How do you grip a surface that offers mostly small or greasy side chains, with only a few charges among them? That is the problem at this largely helical site on the SMa0974 family conjugal transfer regulator from Mesorhizobium, and the binder here is a nanobody. All structures and effects on binding below are a prediction model's estimates, not measurements.

Target sequence: MSKYAAEALVTTPDAGRVRERVCARSREYCNHIAVIGTDTLLQIAEGSATLRPTDEGLRFRVEAMSLVTFYAIRTLVQGSLSATDVAFGESVEWRPVEGGSEDDLTSGGEAKFRGDLNL

Starting nanobody: QVQLVESGGGLVQAGGSLRLSCAASGSISGAMFSGWYRQAPGKQRELVAAINRNGLIEYADSVKGRFTISRDNAKNTVYLQMNSLKPGDTAVYYCNLLFRGRGGSIDYWGQGTQVTVSS

Here is the predicted structure of the unmutated complex.
Amino acid sequence: MSKYAAEALVTTPDAGRVRERVCARSREYCNHIAVIGTDTLLQIAEGSATLRPTDEGLRFRVEAMSLVTFYAIRTLVQGSLSATDVAFGESVEWRPVEGGSEDDLTSGGEAKFRGDLNL
Amino acid sequence: QVQLVESGGGLVQAGGSLRLSCAASGSISGAMFSGWYRQAPGKQRELVAAINRNGLIEYADSVKGRFTISRDNAKNTVYLQMNSLKPGDTAVYYCNLLFRGRGGSIDYWGQGTQVTVSS
């Protein structure tokens, strides 16, 4: 379970192209890149970025156990986006989430006890 | 092992400037991520500024436009130029270098340097 997690949605009609560019720019930092269903998982240091195409665009989820790794991954993703659409991609809005996969969390009670999420 | 030594902290009046230096005992050119963090009494440590190996930079919103991170790989030193200082910038400032390690990452912290901004 990750200690730090955040999500962002980048609105774009071409989520696939944005995903490919982020992956290309991130490759040298990745331990592993995997495709799991429609998701692309970038494993970076001890953390990860998950890229999910949606009808609205491309959803990012960044997770890590350490503060340093968490911000390292956020900086990489945001910088890769700025290089693709500088005029429109400058303000990625990261929203904090509770650690770990929100889709797999079993109880809000455990999440409450982890409510010291840092950003 | 890499050892990090911060310097340049001190007492300064609001509106003043300080330049922090983080001298590394080894090469910093391979660091995936170089950053400055700060911790005020009773608060959690937070990102101030970070720069990756490719020159991509992130700042905390509270310091944008006032602080500048840079690095000098030849001198194995990371800098933080702090202008227009406010009392809210009072904290211990820590340098961190993050390297790719076997199966993950390894990071190094300095011992910190105190910055105190008087009103």

Numbering runs sequentially along each chain, and residues belong to the nanobody unless marked as the target's. Each mutant is built on, and compared with, the best design so far, called the working design.

## Mutant 1: positions 33, 54, 56 and 96

Valine in place of Phe33, serine in place of Asn54, isoleucine in place of Leu56 and lysine in place of Asn96 are expected to reduce affinity sharply. No reliable pose emerges. Phe33 normally covers target Ala72 and Thr75, and Asn96 touches target Val68, so a lost ring and a charge beside a hydrophobic group are both suspects.

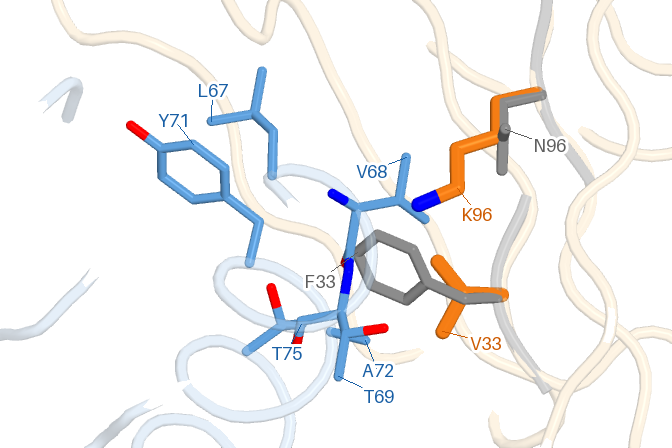
Valine at 33 and lysine at 96, overlaid on the earlier pose near target Val68, Ala72 and Thr75, with old side chains gray, new ones orange and target residues blue. The close-ups each come from a single predicted structure, whose polar contacts are dashed; the discussion ignores those that don't recur across predictions.

## Mutant 2: positions 98 and 104

With phenylalanine in place of Leu98 and aspartate in place of Gly104, the modelled interface deteriorates. Leu98 in CDR3 rests on target Val68, where a ring may be too bulky, but the new pose is too uncertain to tell.

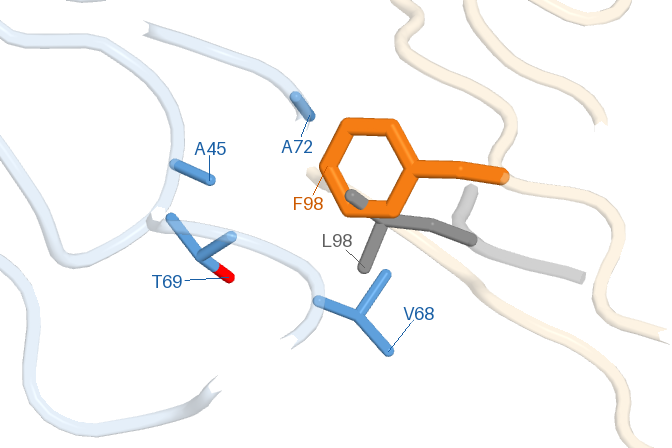
Phenylalanine in place of Leu98, near target Val68 and Ala72.

## Mutant 3: positions 52, 58, 98 and 104

Phenylalanine in place of Asn52, methionine in place of Glu58, threonine in place of Leu98 and asparagine in place of Gly104 are predicted to be damaging. The pose is unreliable. One likely cost is that methionine cannot replace the salt bridge from Glu58 to target Arg74 or its hydrogen bond to target Thr75.

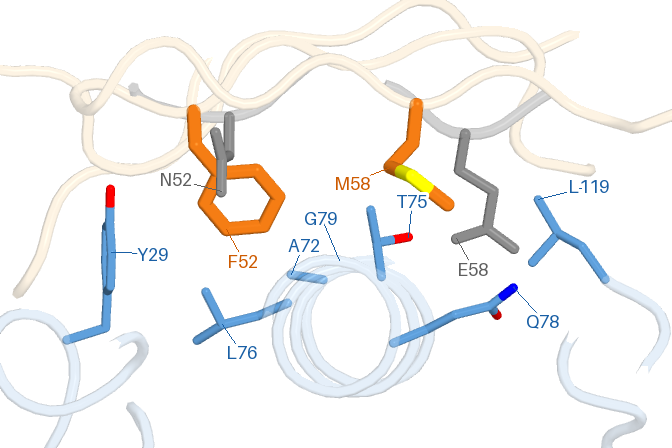
Methionine at 58 and phenylalanine at 52, with target Tyr29, Thr75 and Leu76.

## Mutant 4: positions 54 and 107

Valine in place of Asn54 and methionine in place of Asp107 are predicted to destabilize the complex severely. Valine cannot keep the side-chain hydrogen bonding that Asn54 offers target Tyr29, while Asp107 only grazes target Val68. Without a dependable pose, the cause stays open.

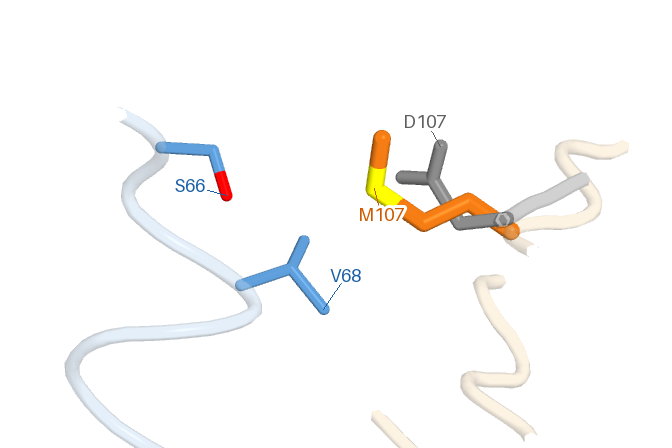
Methionine in place of Asp107, near target Ser66 and Val68.

## Mutant 5: positions 33, 52, 56 and 96

Isoleucine in place of each of Phe33, Asn52 and Asn96, with threonine in place of Leu56, is expected to reduce affinity. Again the binder finds no convincing placement. Branched side chains may be poor substitutes for the broad face that Phe33 lays on the helix.

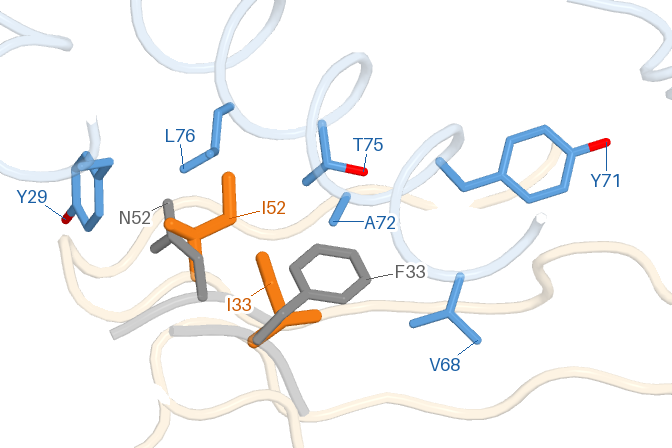
Isoleucines at 33 and 52, with target Tyr29, Ala72 and Thr75.

## Mutant 6: positions 32 and 58

Given leucine in place of Met32 and lysine in place of Glu58, the modelled interface deteriorates badly. Met32 lies against target Tyr29, and leucine is chemically similar. Lysine, however, would face target Arg74 with a like charge, making it the likelier culprit, though no trustworthy pose confirms this.

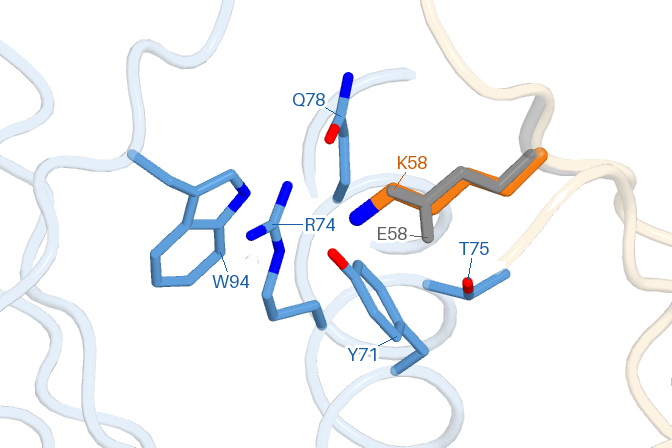
Lysine in place of Glu58, overlaid on the earlier pose near target Arg74 and Thr75.

## Mutant 7: positions 32 and 56

Phenylalanine in place of both Met32 and Leu56 is expected to enhance affinity greatly. Phe32 in CDR1 keeps the contact with target Tyr29. In CDR2, Leu56 reaches only target Gly79, whereas Phe56 also covers target Leu76 and Ser80. Glycine leaves the helix surface exposed, which plausibly suits a flat ring. The two mutations share the credit, and this becomes the working design.

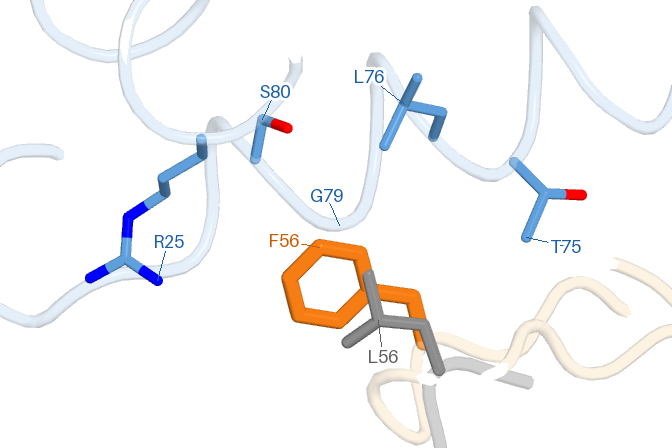
Phenylalanine in place of Leu56, beside target Leu76, Gly79 and Ser80.

## Mutant 8: positions 56 and 96

Tyrosine in place of Phe56 and proline in place of Asn96 are predicted to be very damaging. The binder shifts, and Tyr56 gains a hydrogen bond to target Gln78 but leaves target Leu76 and Ser80. Pro96 still touches target Val68, yet lacks a backbone NH and may distort the base of CDR3.

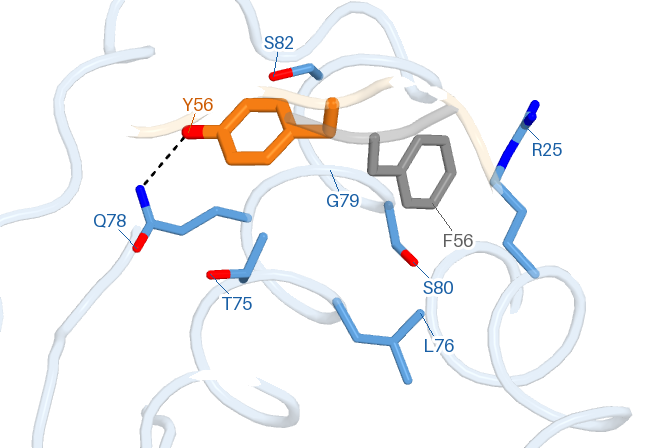
Tyrosine in place of Phe56, with target Thr75, Gln78 and Gly79.

## Mutant 9: positions 50, 56, 58 and 96

Tyrosine in place of Ala50, serine in place of both Phe56 and Glu58, and valine in place of Asn96 are predicted to destabilize the complex strongly. No credible pose remains. The serines remove both a ring and the charge that pairs with target Arg74, while tyrosine adds bulk where alanine has no lasting contact.

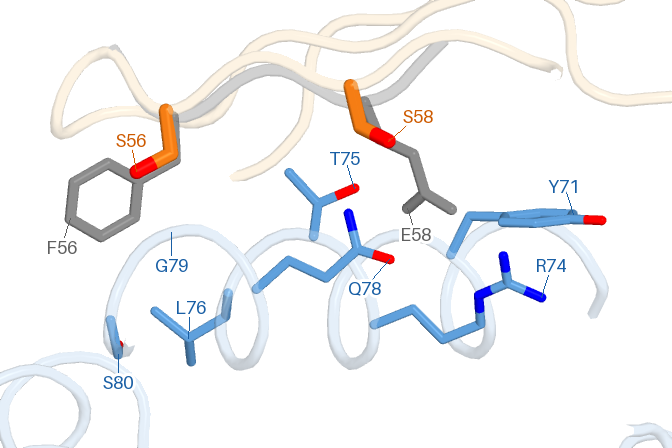
Serines at 56 and 58, overlaid on the earlier pose near target Arg74, Thr75 and Gly79.

## Mutant 10: positions 96 and 107

Methionine in place of Asn96 and serine in place of Asp107 are expected to reduce affinity steeply. The original residues meet only target Val68, and the new pose is uncertain, so the contacts explain little. Asn96 may help shape CDR3.

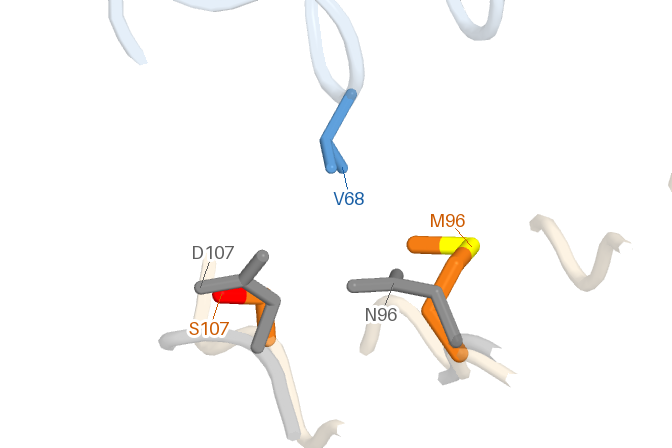
Methionine at 96 and serine at 107, near target Val68.

## Mutant 11: positions 52 and 107

With phenylalanine in place of Asn52 and alanine in place of Asp107, the modelled interface improves. Asn52 merely brushes target Tyr29 and Leu76, whereas Phe52 packs against both and target Ala72, apparently filling a hydrophobic gap. Ala107 has no lasting contact. Ser105 gains hydrogen bonds to target Glu46, while Phe32 leaves target Tyr29 and Arg53 loses its salt bridge to target Glu28.

Both mutations are carried forward. Phe52 also appears in mutant 3, which suggests that its companions or the earlier background cause the loss there.

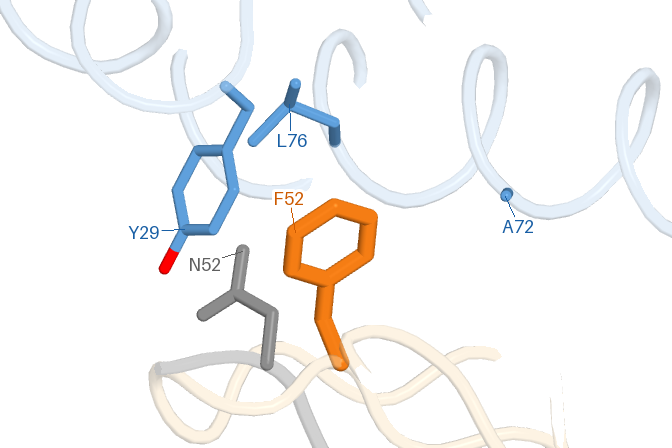
Phenylalanine in place of Asn52, among target Tyr29, Ala72 and Leu76.

## Mutant 12: positions 101 and 105

Arginine in place of Gly101 and alanine in place of Ser105 are predicted to be tolerated, with essentially no change. Position 101 stays clear of the target. Alanine gives up the hydrogen bonds to target Glu46 and Thr69, so these seem dispensable, or are offset by new packing of Arg100 on target Tyr29. The working design stays.

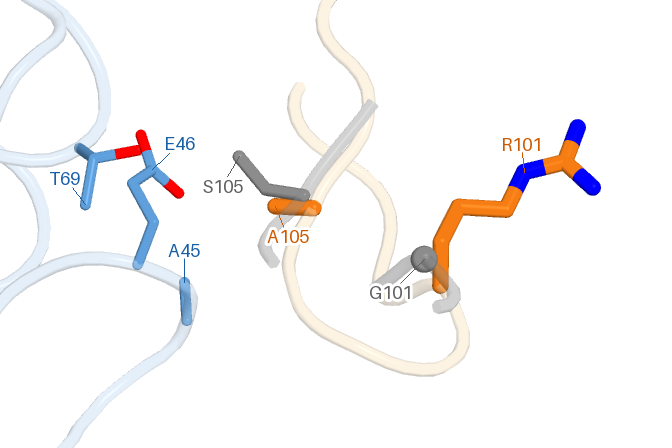
Alanine at 105 and arginine at 101, with target Ala45, Glu46 and Thr69.

## Mutant 13: positions 34, 101, 105 and 106

Isoleucine in place of Ser34, arginine in place of Gly101, alanine in place of Ser105 and threonine in place of Ile106 are predicted to be advantageous. Comparison with mutant 12 points to Ile34, Thr106 or both, although neither steadily touches the target. They may reposition the loops, since Phe32 now regains target Tyr29 and reaches target Ile44. All four join the working design.

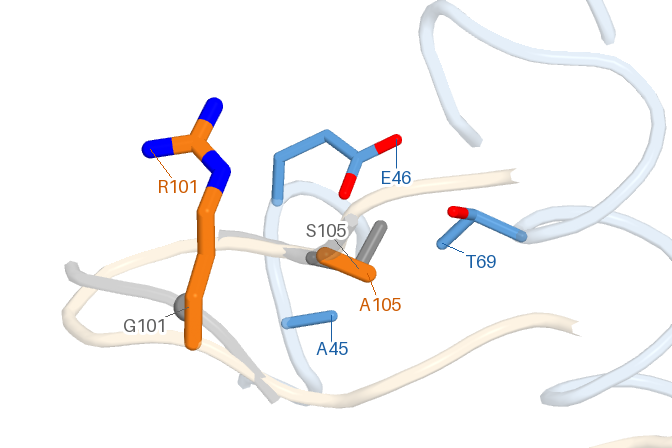
Alanine at 105 and arginine at 101 in this mutant, near target Ala45, Glu46 and Thr69.

## Mutant 14: positions 53 and 56

Isoleucine in place of Arg53 and glycine in place of Phe56 leave predicted affinity about unchanged. Ile53 packs on target Tyr29 as arginine does. Gly56 gives up the ring's packing, but the binder shifts, bringing Phe52 onto target Thr75 and letting Asn54 hydrogen-bond to the backbone of target Leu76. These contacts may compensate. Neither mutation is kept.

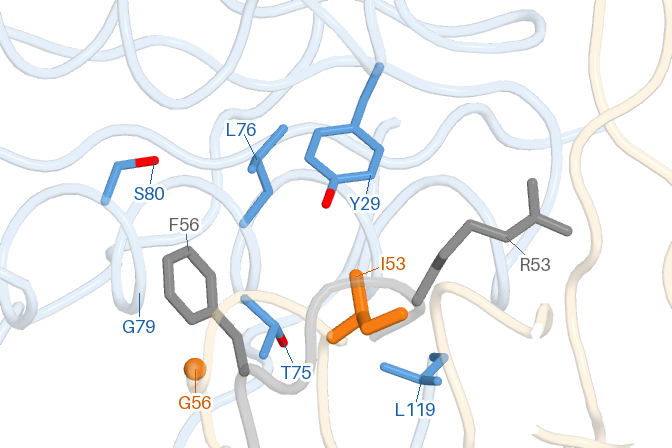
Glycine at 56 and isoleucine at 53, with target Tyr29, Thr75 and Gly79.

## Mutant 15: positions 52 and 100

Methionine in place of Phe52 and serine in place of Arg100 are predicted to destabilize the complex. Met52 retains target Tyr29 and Leu76 but trades target Ala72 for Thr75. Serine loses the hydrogen bond from Arg100 to the backbone of target Tyr29. Either change could be responsible.

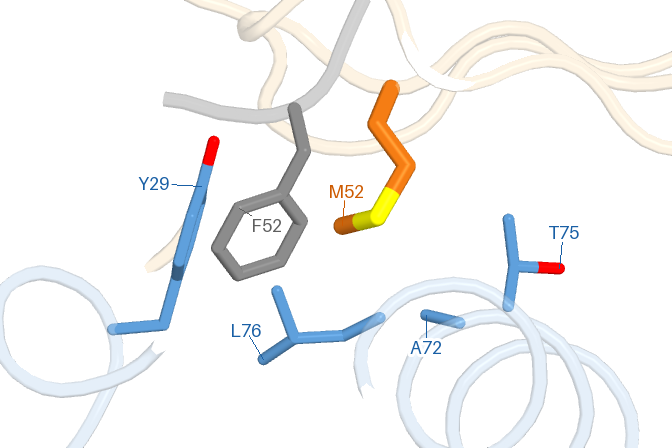
Methionine in place of Phe52, with target Tyr29, Ala72, Thr75 and Leu76.

## Mutant 16: positions 52 and 56

Glycine in place of both Phe52 and Phe56 is expected to reduce affinity. The pose moves, and the glycines only skim the helix that the rings covered. Since Gly56 is tolerated in mutant 14, losing Phe52 as well probably leaves too little packing, though that mutant also carries Ile53.

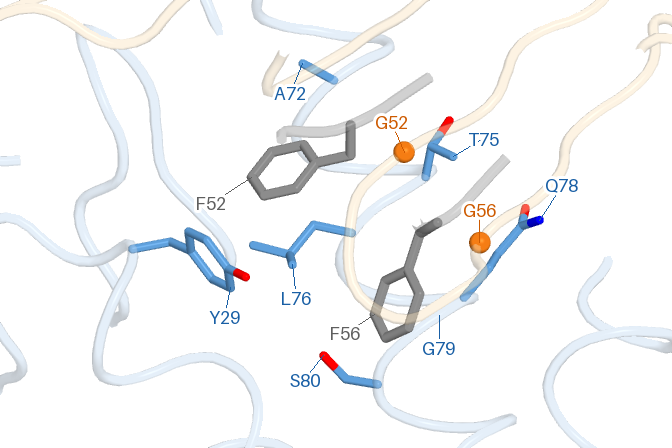
Glycines at 52 and 56, near target Tyr29, Leu76 and Gly79.

## What the target wants

The best design overall is mutant 13, predicted with a confident interface and expected to bind far better than the starting nanobody.

Final nanobody: QVQLVESGGGLVQAGGSLRLSCAASGSISGAFFIGWYRQAPGKQRELVAAIFRNGFIEYADSVKGRFTISRDNAKNTVYLQMNSLKPGDTAVYYCNLLFRRRGGATAYWGQGTQVTVSS

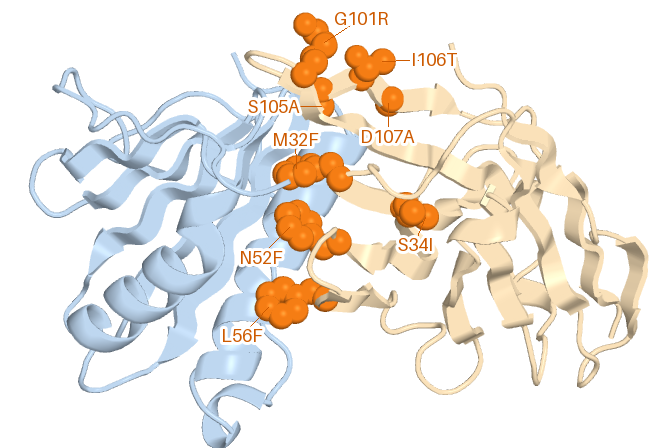
The final complex, with the target pale blue, the binder pale orange and side chains that differ from the start as orange spheres.

The predictions favor aromatic coverage of the target's hydrophobic surface: Phe32 on target Tyr29 and Ile44, Phe33 on target Tyr71, Ala72 and Thr75, and Phe52 between target Tyr29 and Leu76. Phe56 suits the patch around target Gly79, but appears dispensable in at least one context. Framework Tyr37, Leu47 and Trp109, together with Leu98, cover target Leu67, Val68 and Tyr71.

Among polar residues, the predictions favor an acid at 58 facing target Arg74, asparagine at 96 beside target Val68, and arginine at 100 reaching the target backbone. Ile34 and Thr106 are worth keeping as a pair, while 101 and 105 look permissive. Avoid removing or reversing the charge at 58, replacing Phe33, Asn96 or Leu98, or stripping both CDR2 rings. These warnings all rest on combined mutations, so each is an inference.